The starting design was a 92-residue minibinder of five helices, set against a YdhG-like domain-containing protein from the Terrabacteria group at a site formed mostly by strands and loops.

Target sequence: MAKKRPSRGACEILTPEHILTGHTPEVRELSETLRKLVKAEVPEAIEVAYPSWHGIGYHHPICGYFCAIFPVTDYVKLGFEYGILLPDPEGLLTGDGKQVRYVNIWQRAEIREKAIAGLIQGALSLPPERDAKLWMIKNK

Starting design: SIEDAEVKLQAKALGMTVEEMEAVAKAQREWAQSDSDSESRVEEAFEKLGREFAEEVKSLSKEEQKEILELMKKNPFFPDAMIEGMEEVLAQ

Structure prediction before any mutation:
């Protein structure tokens, strides 16, 4: 009987699956639905796992980092780095910070796909330069 | 762990201590995991971290300080709140 030596696990480390592995099936499914929505809306987006944040970030080749998925214990946050600047006609965004806003999702039905796509397109419509967006915040 | 390796690589790139980078990573996790009502507290913590790091780099030339700020601005690991805290100190 041959004993298989376990791999050290290093090769799994910087993927979205690593971020999601410890979560409930429900949180994983919500996160996967959001991942698909972002990629469908922004096919050119670059998806990056951030273990130090415990999140999955999205970068546009021109606009840069524009949103992220943060799985939590019993829900998922979809964060928009400059969310204070986004039109939000459906009132999905929450948060009390200077610039970051979140859509908080406990159930599949709360994934309002058209409204979230609108937020994503709003984020991509901001000026690409970080300093321009910061200027917009300071001059609101 | 994976997080430890990521922190060490980023610290080396910026000349930050591992402890400073661990404080940033901890604040990032708290921000990512916070309920919406505590986000301004986490932003304030980042501003404080920025001010503290700026006190360490004040002895460097203005050109070196600018180079550090520009590197940090390109890295999404450092939120704008931390950059603002640094600029508050370095502008004095």
């Amino acid at each position: 009987m041959a004993k298989k030596r376990p791999s050290r696990g290093a090769c799994e480390i910087l993927t979205p699956e690593h971020i999601l592995t410890g979560h409930t099936p429900e949180v994983r499914e919500l996160s996967e639905t959001l991942r698909k929505l972002v990629k469908a809306e922004v096919p050119e987006a670059i998806e990056v796992a951030y273990p130090s944040w415990h999140g999955i970030g999205y970068h546009h080749p021109i606009c840069g980092y524009f949103c992220a998925i943060f799985p939590v214990t019993d829900y998922v946050k979809l964060g928009f780095e400059y969310g204070i600047l986004l039109p939000d006609p459906e009132g999905l965004l929450t948060g009390d910070g200077k610039q970051v806003r979140y859509v908080n999702i406990w159930q599949r039905a709360e994934i309002r796909e058209k409204a979230i796509a609108g937020l994503i397109q709003g984020a991509l419509s901001l000026p690409p330069e970080r300093d321009a967006k910061l200027w917009m915040i300071k001059n609101k | 762990s994976i997080e430890d390796a990521e922190v060490k690589l980023q610290a080396k790139a910026l000349g930050m201590t591992v402890e400073e980078m661990e404080a940033v990573a901890k604040a990032q996790r708290e921000w990512a995991q916070s309920d919406s009502d505590s986000e301004s507290r986490v932003e304030e913590a980042f501003e404080k971290l920025g001010r503290e790091f700026a006190e360490e780099v004040k002895s460097l030339s203005k050109e070196e300080q600018k180079e550090i700020l520009e590197l940090m601005k390109k890295n999404p690991f450092f939120p704008d709140a931390m950059i603002e805290g640094m600029e508050e100190v370095l502008a004095q």

All structures and outcomes described here were computed, and none was confirmed by experiment. Binder helix 1 lay against the target loop containing Pro51, Ser52 and Trp53, and helix 2 ran from that loop to the target's Phe70, Lys77 and Tyr102. Helix 3 followed a second target loop, from Asp96 to Lys98. The binder's Pro76 nestled among target Tyr50, Trp53, His59 and Tyr65, while acidic residues in helices 3 and 5 paired with target Lys98 and Arg130. Each variant was built on, and compared with, the best design up to that point, here called the working design.

The first variant, D35R, reversed the charge of a binder loop residue that only grazed target Tyr75. It was predicted to be tolerated, and the working design stayed as it was. Arg35 found no lasting partner, although binder Gln33 came to rest against target Val72. The position probably lay too far toward the edge of the interface for its charge to matter.

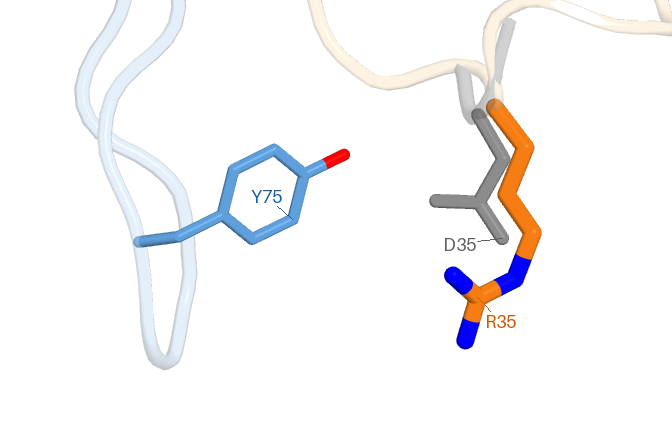
Close-up of D35R near target Tyr75, with the old side chain in gray, the new one in orange and the target in blue. Dashes in these pictures mark polar contacts in a single prediction; the description keeps to bonds found in a majority of the models.

E6D/Q28H/E47Q altered three helices at once. Binder Glu6 had hydrogen-bonded to the backbone and side chain of target Ser52, Gln28 had leaned on target Trp53, and Glu47 had formed a salt bridge with target Lys98. The predicted effect was neutral, and the edits were not kept. His28 preserved the packing on Trp53, whereas the shorter Asp6 and the uncharged Gln47 merely brushed their partners. Neither those hydrogen bonds nor that salt bridge therefore seemed indispensable in this setting.

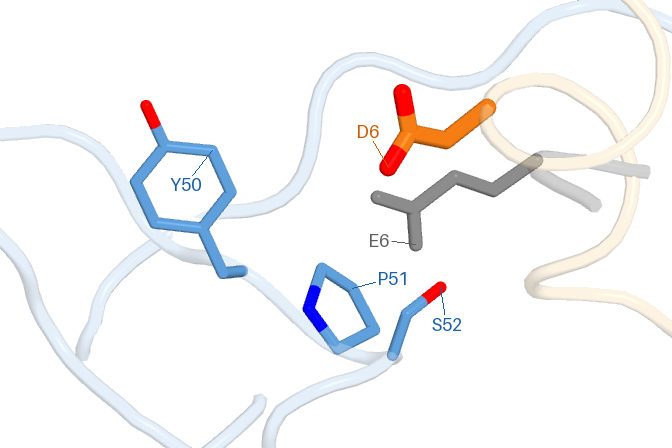
Close-up of E6D beside target Tyr50, Pro51 and Ser52.

In I2Y/E6M, both edits fell in binder helix 1, where Ile2 had rested against target Ile13, His18 and Pro51, and Glu6 had bonded to target Ser52. The pair was predicted to be damaging, and the binder could no longer be placed reliably. Tyrosine may have been too bulky for the isoleucine's niche, and methionine offered little hydrogen bonding, but the two effects could not be separated.

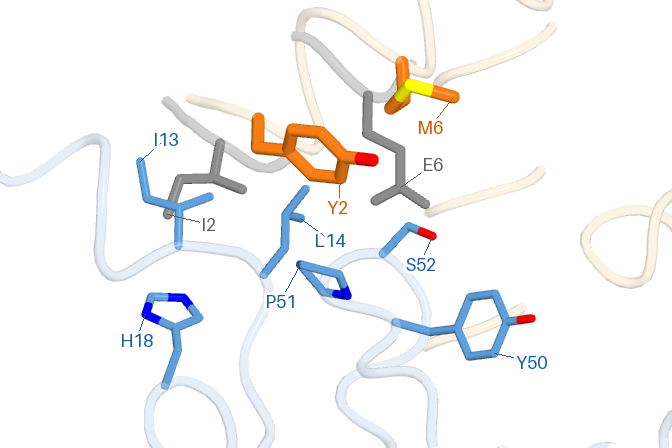
Overlay of I2Y/E6M with target Ile13, Leu14, His18, Tyr50, Pro51 and Ser52.

S36K/S38K/P79Q put two lysines into binder helix 3 and a glutamine into the loop before helix 5. Ser36 had lightly touched target Thr94, Gly95, Asp96 and Asn104, Ser38 had grazed Asp96, and Pro79 had made no consistent contact. Predicted to be advantageous, this variant became the working design. None of the new side chains engaged the target firmly, but the binder shifted. Its Ile2 reached target Leu14, and its Gln28 moved from target Trp53 to Ser52, with which binder Arg29 formed a backbone-to-backbone hydrogen bond. Binder Trp31 lost its packing on target Val100 and its hydrogen bond to Tyr102. Positive charge near Asp96 or a more flexible loop might have helped, although the contacts did not settle the matter.

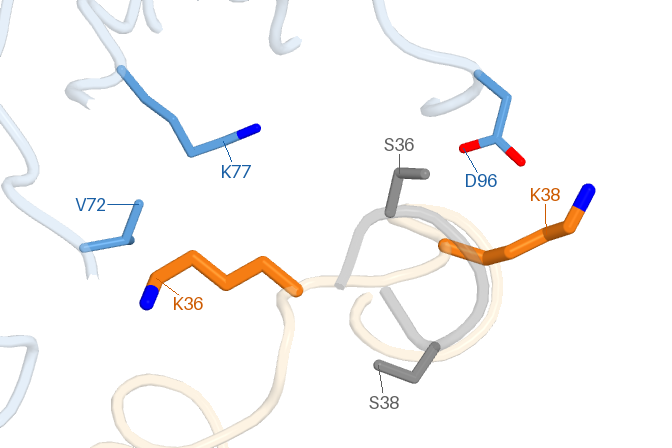
Overlay of S36K/S38K with target Val72, Lys77 and Asp96.

K36P then replaced one of those lysines, which had no regular partner on the target. The prediction was that this single edit would be severely damaging, and no dependable binding arrangement emerged. Since both serine and lysine had been accommodated with little contact, the likely cause lay in the backbone, where proline's ring could have distorted the entry into helix 3.

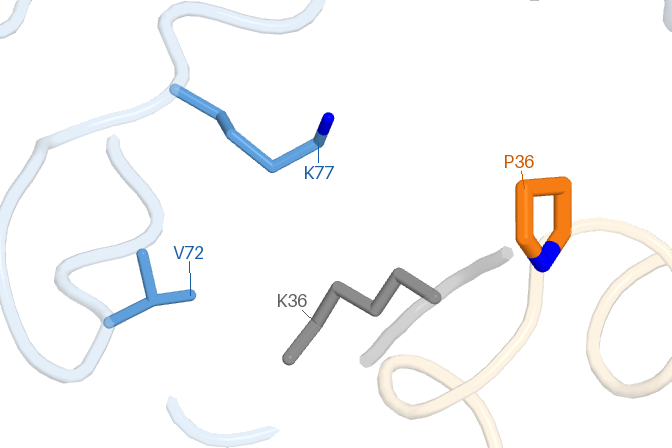
Overlay of K36P with target Val72 and Lys77.

R29E/E39K/D80Y changed three charged binder residues. Arg29 had bonded to and packed against target Ser52, Glu39 had made a backbone hydrogen bond to target Asp96 while lying against Tyr102, and Asp80 had formed a salt bridge with target Arg130. Together the edits were predicted to be very damaging. The binder's position became uncertain, so no new contacts could be assigned. Losing the acidic partner of Arg130 was a plausible cause, but either charge reversal could have contributed.

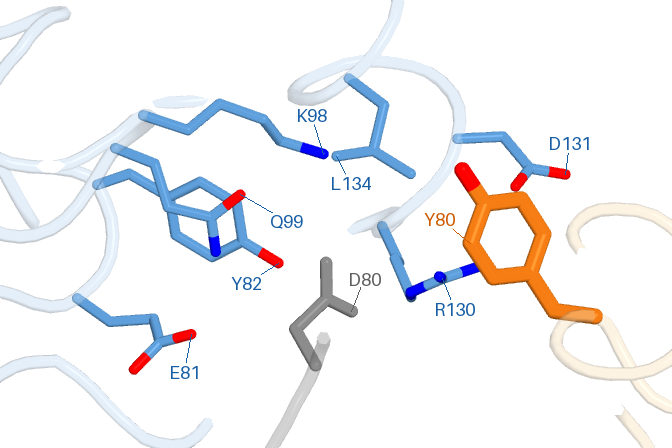
Overlay of D80Y with nearby target residues, including Glu81, Tyr82, Gln99 and Arg130.

Q28V/E39R/F77A affected binder Gln28, which lay against target Ser52, Glu39, beside target Asp96 and Tyr102, and the loop residue Phe77, which covered target Tyr50 and Ser52. This combination was also severely damaging in the prediction and yielded no trustworthy model of the complex. Removing the phenyl ring may have left a gap at Tyr50, and the branched valine was a poor helix former, though no single edit could be blamed.

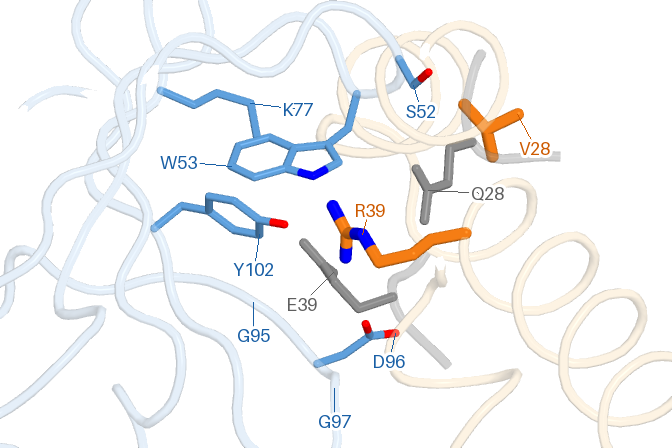
Overlay of Q28V/E39R with target residues including Ser52, Trp53, Asp96 and Tyr102.

With R29W/E84L, hydrophobic side chains replaced binder Arg29, a partner of target Ser52, and Glu84 in helix 5, which had paired with target Lys98. A strongly damaging effect was predicted, and the mode of binding was left unresolved. Leucine could not sustain the salt bridge, and the rigid tryptophan might have crowded the target loop.

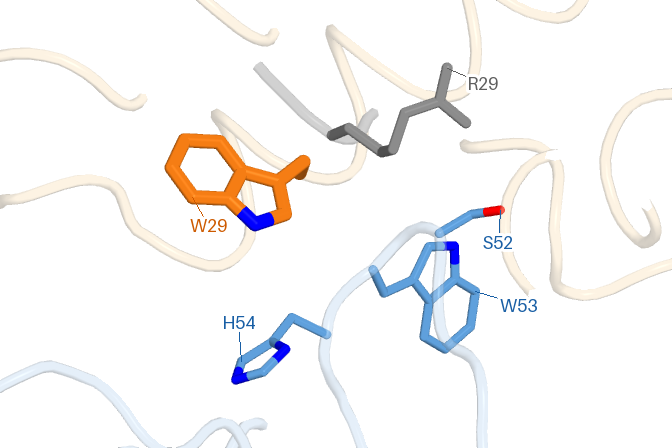
Close-up of R29W beside target Ser52, Trp53 and His54.

Q79P returned proline to the binder loop, where Gln79 had held no steady contact with the target. It was predicted to be damaging. Pro79 just reached target Arg130, and the binder moved, bringing its Gln28 and Arg29 against target Trp53 while its Glu6 lost packing on target Tyr50, Pro51 and Ser52. Because this variant undid just one of the three edits adopted earlier, it indicated that Gln79 contributed, presumably by influencing the shape of the loop and thus the seating of the binder.

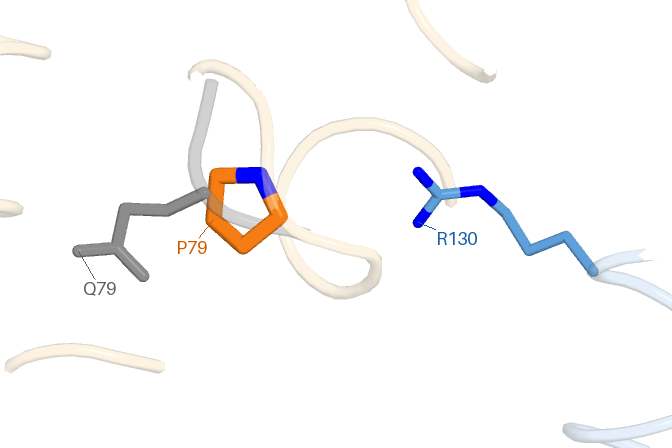
Close-up of Q79P near target Arg130.

I2L/E39D/S40K combined two conservative edits with an added positive charge. Binder Ile2 had fitted against target Leu14, His18 and Pro51, Glu39 had engaged target Asp96 and Tyr102, and Ser40 had skimmed target Asp96 and Gly97. The predicted outcome was damaging. Leu2 kept His18 and Pro51 but lost Leu14, and neither Asp39 nor Lys40 held on to the target. The binder shifted, gaining contacts with target Arg5 and Glu12 as its Gln28 and Arg29 left Ser52. Aspartate may have been too short to reach Tyr102, although the other edits could also have prompted the move.

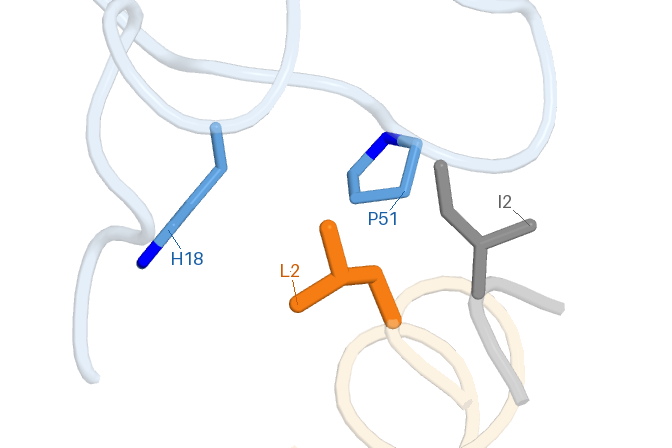
Overlay of I2L with target His18 and Pro51.

A5W/S40R/E87W enlarged three binder side chains. Ala5 in helix 1 had touched target Ile13, Ser40 had sat loosely by target Asp96 and Gly97, and Glu87 in helix 5 had made a salt bridge with target Arg130. These edits were predicted to be highly damaging, with no reliable placement of the binder. Crowding where small residues had been, the loss of a charge pair, or both could have been responsible.

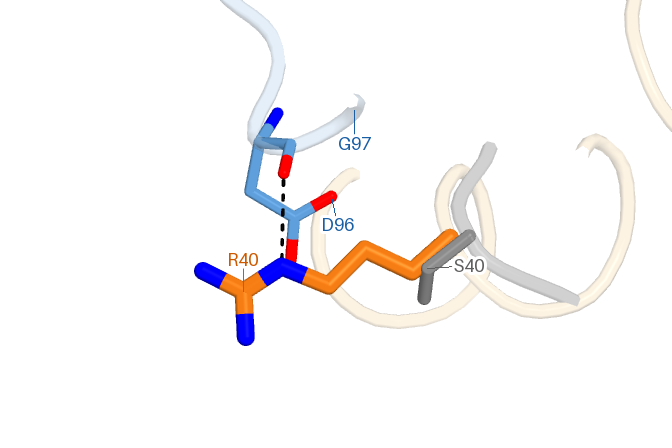
Close-up of S40R beside target Asp96 and Gly97.

S1Q/A5E/R29N involved the binder's terminal Ser1, which had no stable contact, along with Ala5 against target Ile13 and Arg29 against target Ser52. Here too the prediction was for a severely damaging change, and the complex was too uncertain to interpret. A charge beside the hydrophobic Ile13 was probably unfavorable, and asparagine had less reach and less preference for a helix than arginine.

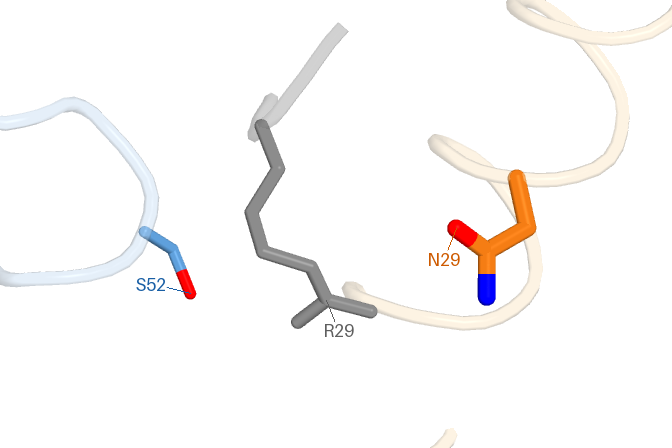
Overlay of R29N with target Ser52.

In E6D/S40E/F77Y, the residues replaced were binder Glu6, which had bonded to target Ser52 and packed along Leu14, Tyr50 and Pro51, Ser40, near target Asp96, and Phe77, against target Tyr50 and Ser52. The variant was predicted to be very damaging and could not be positioned with confidence. E6D had been tolerated in a different background, so suspicion leaned toward the other edits. Glu40 might have repelled Asp96, or the hydroxyl of Tyr77 might have lacked room.

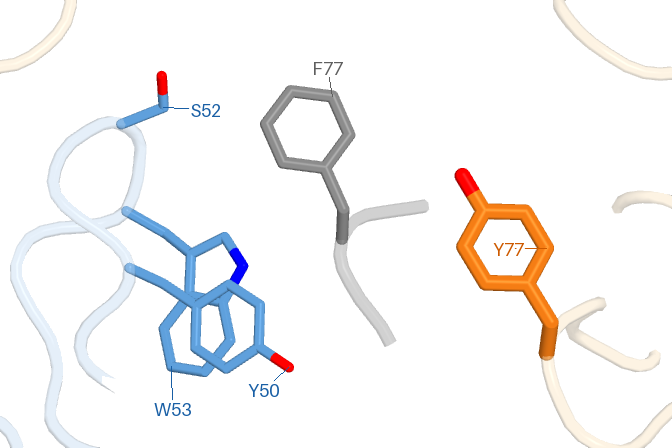
Overlay of F77Y with target Tyr50, Ser52 and Trp53.

A32G/K38S removed the methyl group of binder Ala32, which had packed against target Trp53 from helix 2, and restored serine where Lys38 had grazed target Asp96. The pair was predicted to be strongly advantageous and was carried into the working design. Gly32 lightly touched target Phe70, Val72 and Lys77, while Ser38 still only brushed Asp96. The binder settled differently, with its Ala25 on target Ser52 and its Gln28 and Arg29 on Trp53, at the cost of several earlier contacts with Ser52. Glycine may have let helix 2 sit more comfortably against the target's strands, but neither edit was tested alone.

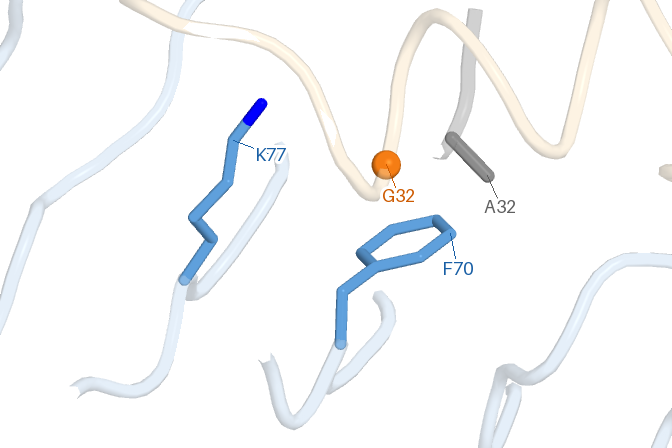
Overlay of A32G with target Phe70 and Lys77.

E6F introduced an aromatic ring where binder Glu6 had lain against target Tyr50 and Pro51 and hydrogen-bonded to Ser52. By itself it was predicted to be severely damaging, leaving no credible arrangement of the complex. As aspartate had once been tolerated here with little contact, lost hydrogen bonds were unlikely to be the whole explanation. A bulky, nonpolar ring probably fitted poorly against this polar part of the loop.

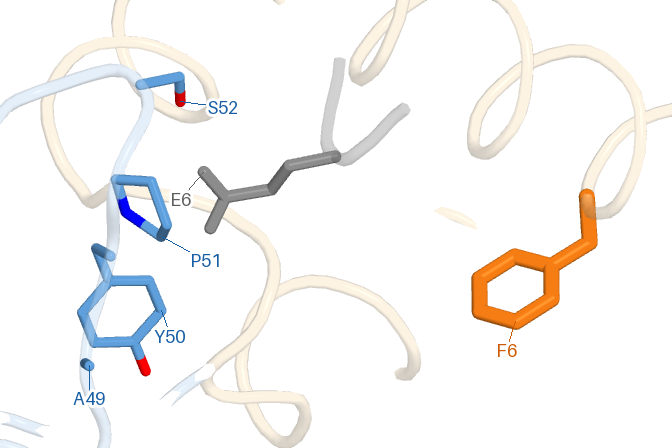
Overlay of E6F with target Ala49, Tyr50, Pro51 and Ser52.

E39Q exchanged an acid for its amide in binder helix 3. Glu39 had packed against target Gly95 and Tyr102 and formed hydrogen bonds with Asp96 and Tyr102, with its negative charge close to that of Asp96. The edit was predicted to be advantageous and was retained. Gln39 kept only the packing on Tyr102. Elsewhere, binder Glu84 regained its salt bridge with target Lys98, and binder Trp31 lost contact with target Gly79. Relief of charge repulsion probably outweighed the lost bonds, with glutamine preserving the length needed to reach the tyrosine.

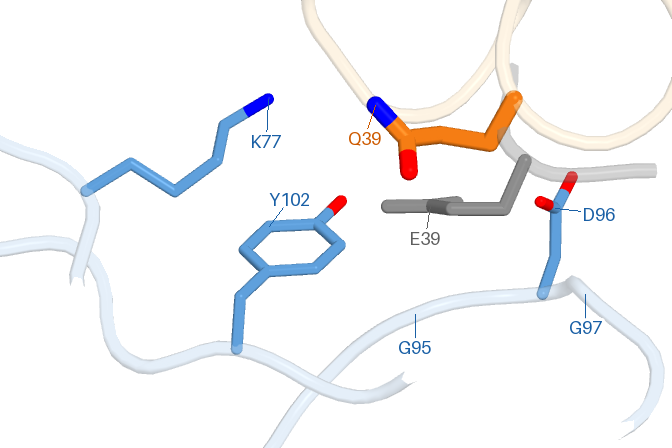
Close-up of E39Q with target Lys77, Gly95, Asp96, Gly97 and Tyr102.

The best design overall thus carried A32G/S36K/E39Q/P79Q. It ranked far above the starting design, and its interface was predicted with confidence.

Final design: SIEDAEVKLQAKALGMTVEEMEAVAKAQREWGQSDKDSQSRVEEAFEKLGREFAEEVKSLSKEEQKEILELMKKNPFFQDAMIEGMEEVLAQ

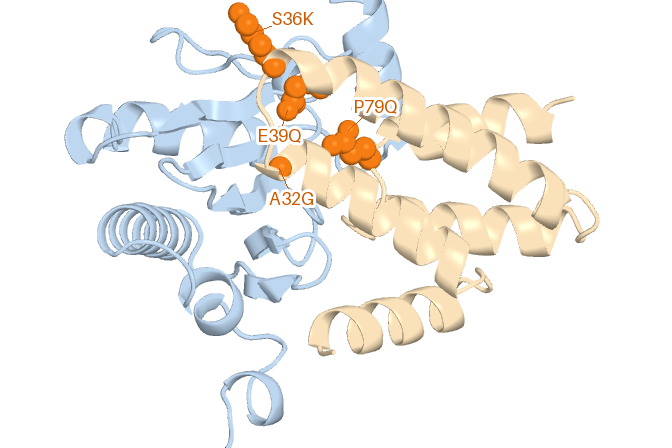
The whole final complex, with the target in pale blue, the binder in pale orange and the side chains that differ from the start as orange spheres.

Taken together, the predictions favored a binder that enclosed the target's Tyr50 to Trp53 segment with closely fitting side chains. On the binder, these were the aliphatic Ile2, the hydrogen-bonding Glu6, the long, polar Gln28 and Arg29, and the rings of Pro76 and Phe77. Binder Trp31 supplied a broad aromatic surface for target Phe70, Lys77, Val100 and Tyr102. Acidic residues suited the target's basic ones, with binder Glu47 and Glu84 facing Lys98 and binder Asp80 and Glu87 facing Arg130. Beside target Asp96, by contrast, a neutral glutamine was preferred at binder position 39, and every variant that enlarged the neighboring Ser40 fared worse.

The predictions also favored glycine at binder position 32 together with serine at 38, and they argued against proline at 36 or 79 and phenylalanine at 6. Less certainly, because the edits came in groups, they discouraged added bulk at positions 2 and 5, positive charge at 39, replacement of Arg29 or Phe77, and hydrophobic or aromatic substitutes for the acidic residues of helix 5.